A binder for this site on the inner-membrane translocator from Halobacteria has to satisfy several kinds of chemistry at once. The surface combines a strand edge with exposed backbone groups, nonpolar side chains, proline-containing loops, and helices bearing both positive and negative charges. All structures here, and every gain, loss or tie, are calculated estimates rather than measurements.

Target sequence: MTMSGGPLSAPAEQAYSELDEGIAKREILPRINTELIKEHKEHPIGRHSDDLERVLNYFRRQPMEGKYVILETEKFEEFYIGELPGVRGEPPEKLDNPLAGIDEAKDLPYPLKSVEQAEHAVFLRRIKDLQNKFDDS

Starting minibinder: GKIRIIVTSQDSDAKSPLEMAEEIVDYLPNEDKYKEIYIEKLEEKIDKDGNKYYIAYIFVELKN

Computed backbone of the complex, before any changes:
Amino acid sequence: MTMSGGPLSAPAEQAYSELDEGIAKREILPRINTELIKEHKEHPIGRHSDDLERVLNYFRRQPMEGKYVILETEKFEEFYIGELPGVRGEPPEKLDNPLAGIDEAKDLPYPLKSVEQAEHAVFLRRIKDLQNKFDDS
Amino acid sequence: GKIRIIVTSQDSDAKSPLEMAEEIVDYLPNEDKYKEIYIEKLEEKIDKDGNKYYIAYIFVELKN
Repeated sequence: MTMSGGPLSAPAEQAYSELDEGIAKREILPRINTELIKEHKEHPIGRHSDDLERVLNYFRRQPMEGKYVILETEKFEEFYIGELPGVRGEPPEKLDNPLAGIDEAKDLPYPLKSVEQAEHAVFLRRIKDLQNKFDDS
Repeated sequence: GKIRIIVTSQDSDAKSPLEMAEEIVDYLPNEDKYKEIYIEKLEEKIDKDGNKYYIAYIFVELKN
């Protein structure tokens, strides 16, 4: 027996997905360009341009399941990208090679060496996922 | 093992890093899976331009 508070009903999920798709195609993807990515690289945390803030807010509002998080292990200054599971209550999964195939991340080490660097890496991964989502439809 | 989940704030965030950390802590608990999970600390930091930002640290230790 599932607990109350489960996923949205099928009609509500379809309506949300269609609205979210429209926002991503019309408002988010057109804002993503080399200058936006460079701005985030130089200032991953703090004050951002309106365009960057719009993109970041879109990513921040996404569902908790599958959300990327920054993980710090007990080793000195090692930061990994983790993923919250699709099943509530399960531990986050540390990703082995989350930056593979991302040209903008070619100079980033993994594990990341600072919180700022890790924030930028997560941002790049979120962009890649969003772009792939609309390449494969 | 033991890990920390790190949550930062940005100027545009509708939620503070403490609020975001609380959402994660509420999402994860399962008495069968976790020995401990709690918000360990909240740090205030200043970026190179003098703007404040915050980092919340969530401590996680799994059972077995």

Every substitution is made in the binder. Each mutant is built from and compared with the working design, the best so far, and is discarded unless it improves on it.

## Position 23

Glu23, in the binder's first helix, rests against target Met64. Is Glu23→Asp predicted to be deleterious to binding?

No, it is neutral. The shorter aspartate hardly reaches Met64, which suggests that this contact contributes little.

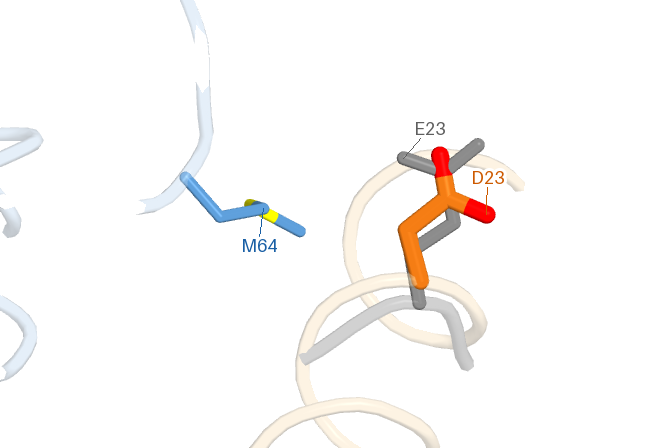
Glu23→Asp beside target Met64, with the old side chain gray, the new one orange and target residues blue. Only one of the repeated predictions is pictured each time, with dashes for its possible hydrogen bonds; only those that persist from model to model count as bonds in the text.

## Position 62

Leu62, in the binder's third strand, lies against target Pro91. What is the expected consequence of Leu62→Val for target engagement?

Probably no change. Valine only grazes Pro91, so leucine's extra reach seems dispensable.

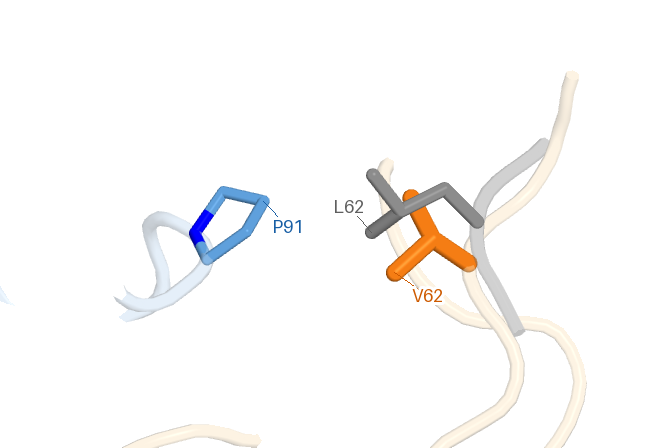
Leu62→Val beside target Pro91.

## Positions 12 and 30

Two binder loop residues, Ser12 and Asn30, touch target Glu53 and Gly89, respectively. How does Ser12→Gln + Asn30→His look for binding?

Unremarkable, with predicted binding unchanged. Gln12 just brushes target Arg47, and His30 finds no lasting partner. Neither original contact appears essential here.

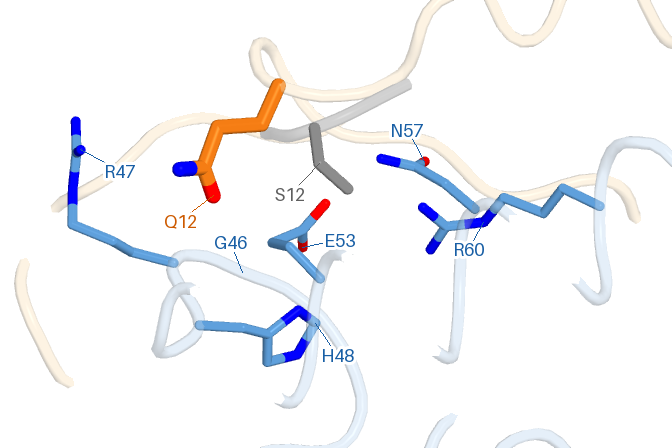
Ser12→Gln near target Arg47, Glu53 and Arg60.

## Position 34

Binder loop residue Tyr34 hydrogen-bonds to the backbone of target Gly89 and Glu90 and sits against Gly89 and Pro91. Does Tyr34→Lys improve complementarity?

No, modelled binding is unchanged. Lysine makes no stable contact, while binder Pro29 takes up contact with Gly89 and Glu90. That may compensate, or tyrosine's hydrogen bonds may be worth little.

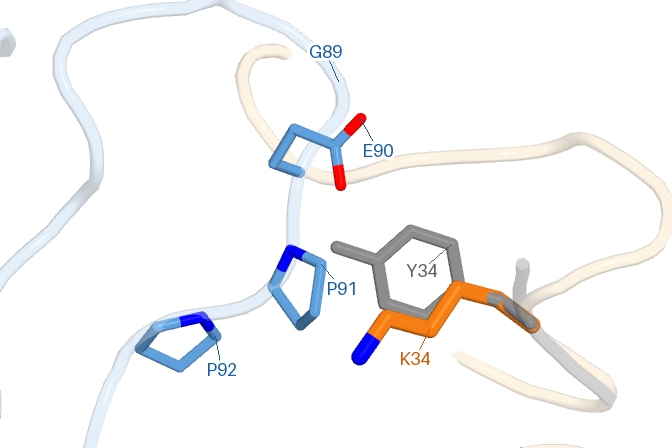
Tyr34→Lys by the target loop from Gly89 to Pro92.

## Positions 11 and 57

The binder's Asp11, in a loop, meets target Gly46 and Arg47, while its third-strand Tyr57 skims target Glu72. Up, down, or flat: predicted binding after Asp11→Asn + Tyr57→Trp?

Flat. Trp57 reaches target Val115, but Asn11 only grazes the target, and binder Ile6 and Leu28 each lose a contact. Gains and losses may cancel.

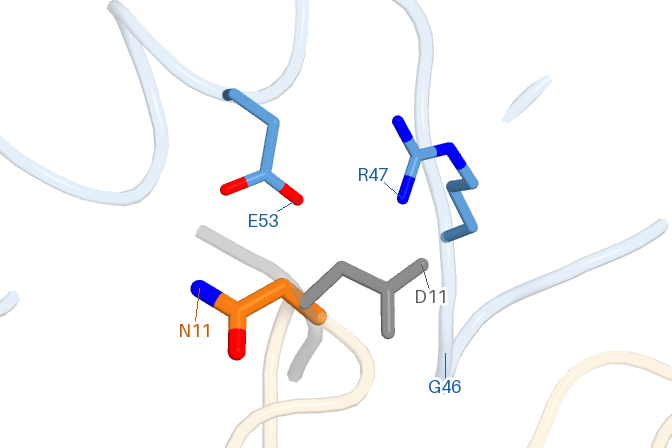
Asp11→Asn near target Gly46, Arg47 and Glu53.

## Position 34 again

Binder Tyr34 still lies along target Gly89, Glu90 and Pro91, hydrogen-bonding to the backbone. Is Tyr34→Phe expected to be deleterious?

No; it is predicted to be advantageous, and this mutant becomes the working design. Phenylalanine gives up the hydrogen bonds and settles against Glu90 and Pro91. Elsewhere, binder Thr8 and Gln10 gain hydrogen bonds to target Arg60 and Glu119. Since lysine brings no benefit, the likely advantage is a ring that fits against proline without a hydroxyl to strip of water.

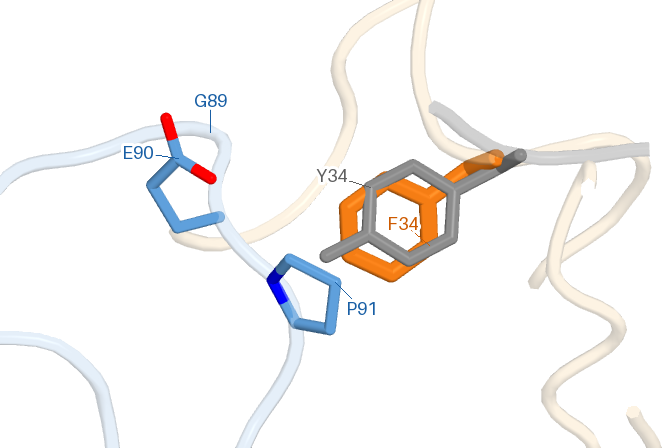
Tyr34→Phe beside target Gly89, Glu90 and Pro91.

## Position 31

Glu31, in the loop after the binder's first helix, has no regular target partner. What does Glu31→Pro do to target engagement?

It probably weakens it. Proline makes no contact either, and binder Gln10 loses its hydrogen bond to target Glu119. Local contacts do not explain the result, though proline may constrain the loop awkwardly.

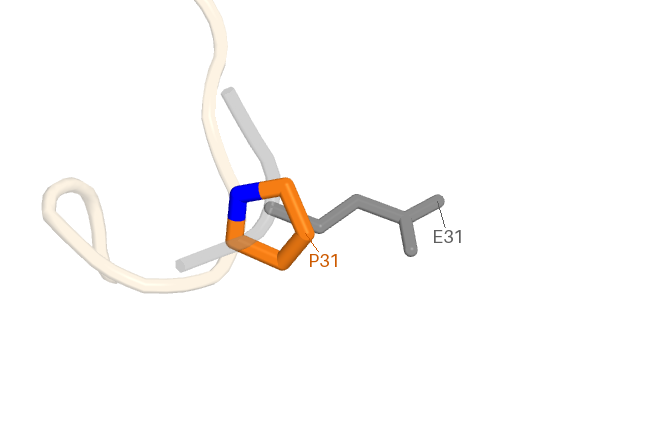
Glu31→Pro, with no target residue close enough to draw.

## Positions 4 and 28

Arg4, in the binder's first strand, pairs backbone to backbone with target Glu72. Leu28, in its first helix, nestles against target Leu84 and Pro85. How does Arg4→His + Leu28→His look?

Very poor; predicted binding deteriorates sharply. His4 keeps the strand pairing. His28 touches target Leu84 and Pro91 and hydrogen-bonds to the Glu90 backbone, while binder Asn30 loses its hold on target Gly89. A polar ring in a nonpolar patch could be costly, as could losing a positive charge near Glu72, but the two effects cannot be separated.

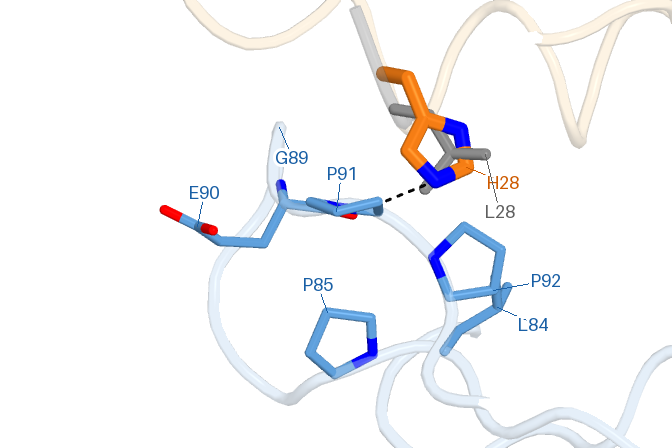
Leu28→His among target Leu84, Pro85, Glu90 and Pro91.

## Positions 10 and 33

In the binder's loops, Gln10 hydrogen-bonds to target Glu119 and Lys33 forms a salt bridge with target Glu90. Does Gln10→Leu + Lys33→Gln improve complementarity?

No, computed binding stays about level. Leu10 lies along target Glu53, Leu56, Asn57 and Arg60, and Gln33 meets target Pro91. New packing may offset the lost polar bonds.

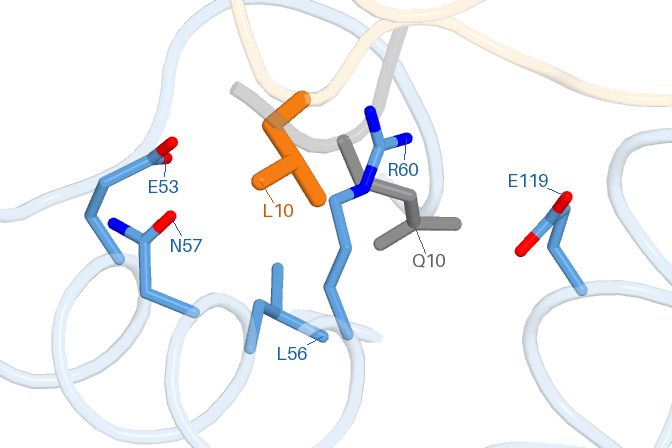
Gln10→Leu near target Glu53, Leu56, Asn57, Arg60 and Glu119.

## Position 13

Binder loop residue Asp13 has no consistent target contact in this working design. Up, down, or flat: predicted binding after Asp13→Pro?

Down. Proline gains no partner, and binder Thr8 and Gln10 lose their hydrogen bonds to target Arg60 and Glu119. It probably disturbs the shape the loop has in this design.

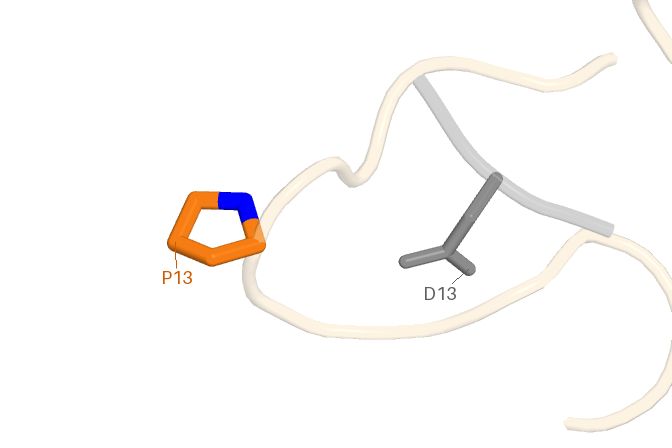
Asp13→Pro, with the old binder laid onto the new pose and no target residue within drawing range.

## Position 27

Tyr27, in the binder's first helix, packs against target Met64, Pro85 and Arg88 and hydrogen-bonds to the backbone of Pro85 and Gly89. Is Tyr27→Arg deleterious?

Yes, by prediction. Arginine retains the hydrogen bonds and the Met64 contact, but sits close to positively charged Arg88. Neighboring binder Leu28 also loses contact with target Leu84 and Pro85. Repulsion and poorer packing are the likely causes.

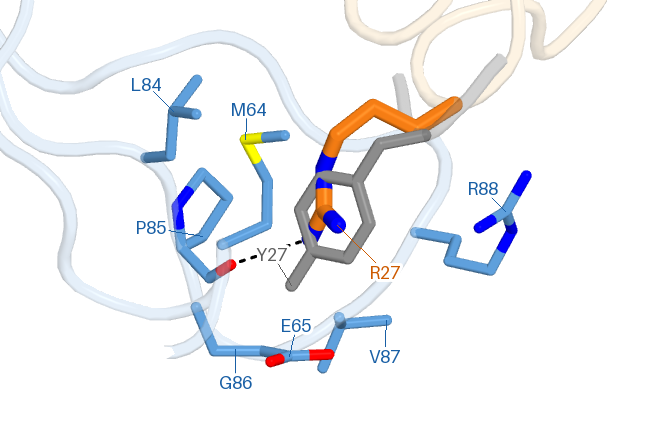
Tyr27→Arg among target Met64, Pro85 and Arg88.

## Positions 3 and 9

Ile3, in the binder's first strand, scarcely touches target Leu71, Glu72, Thr73 and Pro92. Ser9, in the following loop, skims target Ile45, Gly46 and Arg60. What should Ile3→Phe + Ser9→Pro mean for target engagement?

Probably stronger engagement, and both substitutions enter the working design. Phe3 packs against Leu71 and Pro92. Pro9 meets Ile45 and takes over from binder Thr8 in hydrogen-bonding to Arg60 through its backbone. The larger ring may fill a nonpolar gap and proline may steady the loop, but neither can be credited alone.

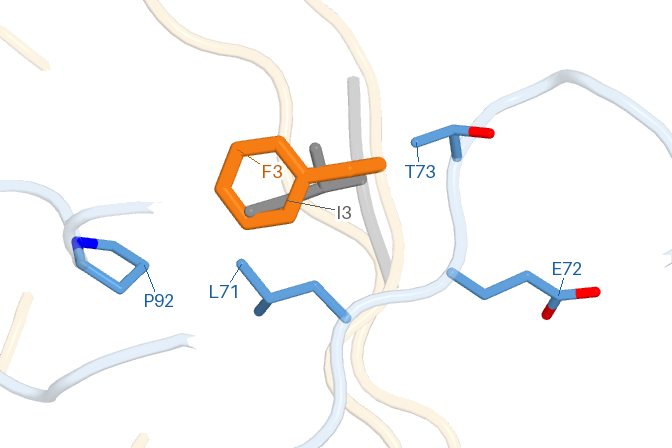
Ile3→Phe near target Leu71, Glu72, Thr73 and Pro92.

## Position 11

Binder Asp11 now rests against target Asn57. How does Asp11→Ser look for binding?

Poor; modelled binding declines. Yet serine touches target Leu56 and hydrogen-bonds to Asn57, and binder Ser12 gains a backbone hydrogen bond to target Glu53. These contacts do not explain the decline. Charge alone may not either, since asparagine is tolerated in the earlier double mutant.

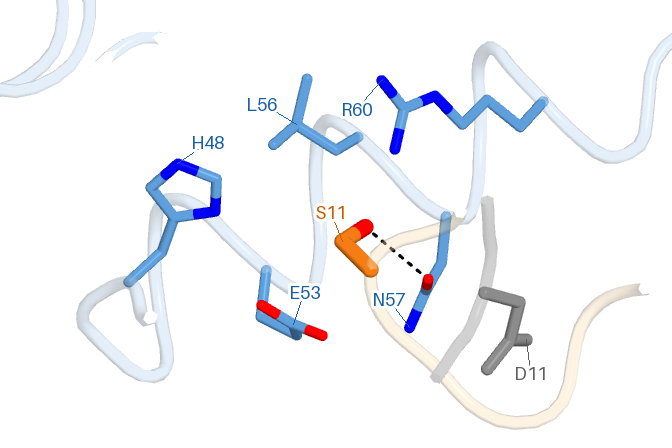
Asp11→Ser near target Glu53, Leu56 and Asn57, with the old binder laid onto the new pose.

## Position 10

Binder Gln10 now makes only glancing contact with target Arg60. Does Gln10→Glu improve complementarity?

Yes, predicted binding improves, and Glu10 joins the working design. It forms a salt bridge with Arg60 and lies against target Glu119. The loop rearranges: binder Pro9 loses its contacts, Asp13 meets Arg60, and Asp11 hydrogen-bonds through its backbone to target Lys67, though it also nears negatively charged Glu119. As glutamine and glutamate are nearly the same size, the charge pairing probably drives the gain.

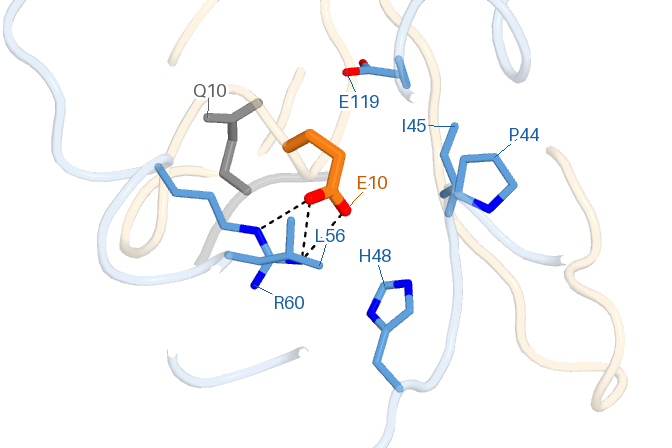
Gln10→Glu near target Leu56, Arg60 and Glu119.

## Position 12

Binder Ser12 lightly brushes target Arg60. Up, down, or flat: predicted binding after Ser12→Asp?

Down. Aspartate finds no firm partner, and both the Glu10 salt bridge to Arg60 and the Asp11 bond to target Lys67 disappear. Unlike the uncharged glutamine tried earlier, it adds negative charge beside binder Glu10, Asp11 and Asp13, which may distort the loop.

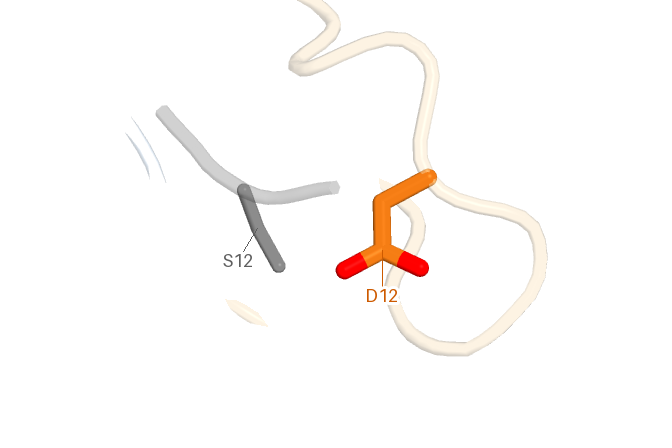
Ser12→Asp, with the old binder laid onto the new pose and no target residue near enough to show.

## Position 23 again

Binder Glu23 now hardly touches target Met64. Is Glu23→Trp expected to be deleterious?

No, it comes out neutral. Tryptophan contacts target Met1 and Met64, but binder Ile24 loses Met64 and Met20 loses target Lys67. With both aspartate and tryptophan tolerated, this position seems peripheral.

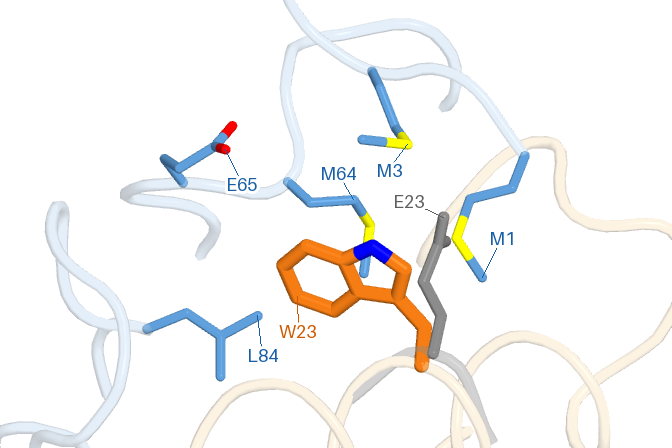
Glu23→Trp near target Met1, Met64 and Leu84.

## Position 13 again

Binder Asp13 now lies against target Arg60 and Arg61, forming a salt bridge with the latter. What is the expected consequence of Asp13→Pro this time?

Probably no change in engagement. Proline gives up the salt bridge but stays against both arginines. The loop, since altered at positions 9 and 10, apparently now accommodates it, so a substitution's effect can depend on its neighbors.

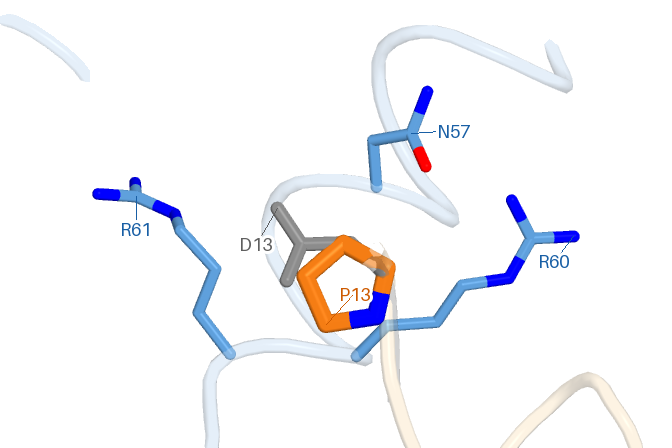
Asp13→Pro beside target Asn57, Arg60 and Arg61.

## Position 47

Asp47, in the binder's second strand, touches target Gly46. How does Asp47→Ser look for binding?

Unremarkable, with no predicted change. Serine only skims target Ile45, Gly46 and Glu116, while binder Asp49 gains a hydrogen bond to the backbone of target Arg47. Aspartate appears unnecessary here.

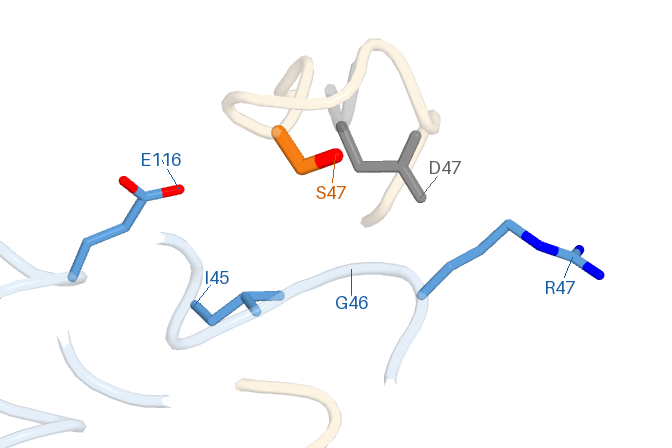
Asp47→Ser near target Ile45, Gly46, Arg47 and Glu116.

## What the predictions favor

The best design carries Ile3→Phe + Ser9→Pro + Gln10→Glu + Tyr34→Phe and is predicted to bind far better than the starting minibinder.

Final sequence: GKFRIIVTPEDSDAKSPLEMAEEIVDYLPNEDKFKEIYIEKLEEKIDKDGNKYYIAYIFVELKN

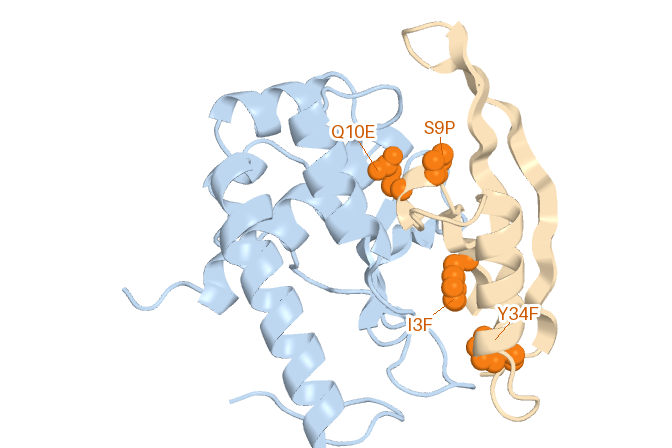
The final complex, with the target pale blue, the binder pale orange and side chains that differ from the start as orange spheres.

In the modelled interface, binder Arg4 and Ile6 pair through their backbones with target Glu72 and Ile70. Nonpolar side chains line this strand: Phe3 meets target Leu71 and Pro92, Ile5 meets Val69 and Leu71, and Ile6 reaches Phe79 and Val115.

Around target Met64 and the loop from Leu84 to Pro92, the predictions favor aromatic and nonpolar binder residues: tyrosine at 27, leucine at 28 and phenylalanine at 34. Facing target Arg60, they favor glutamate at binder position 10, with Pro9, Asp11 and Ser12 retained around it. Binder positions 23, 47 and 62 tolerate the changes tried.

The predictions argue against arginine at binder position 27, proline at 31, serine at 11, aspartate at 12, and histidines at 4 and 28 together. Proline at 13 is tolerated only in the remodelled loop. Added contacts alone do not ensure better predicted binding; what seems to count is matching nonpolar surfaces and placing charge where it finds a partner.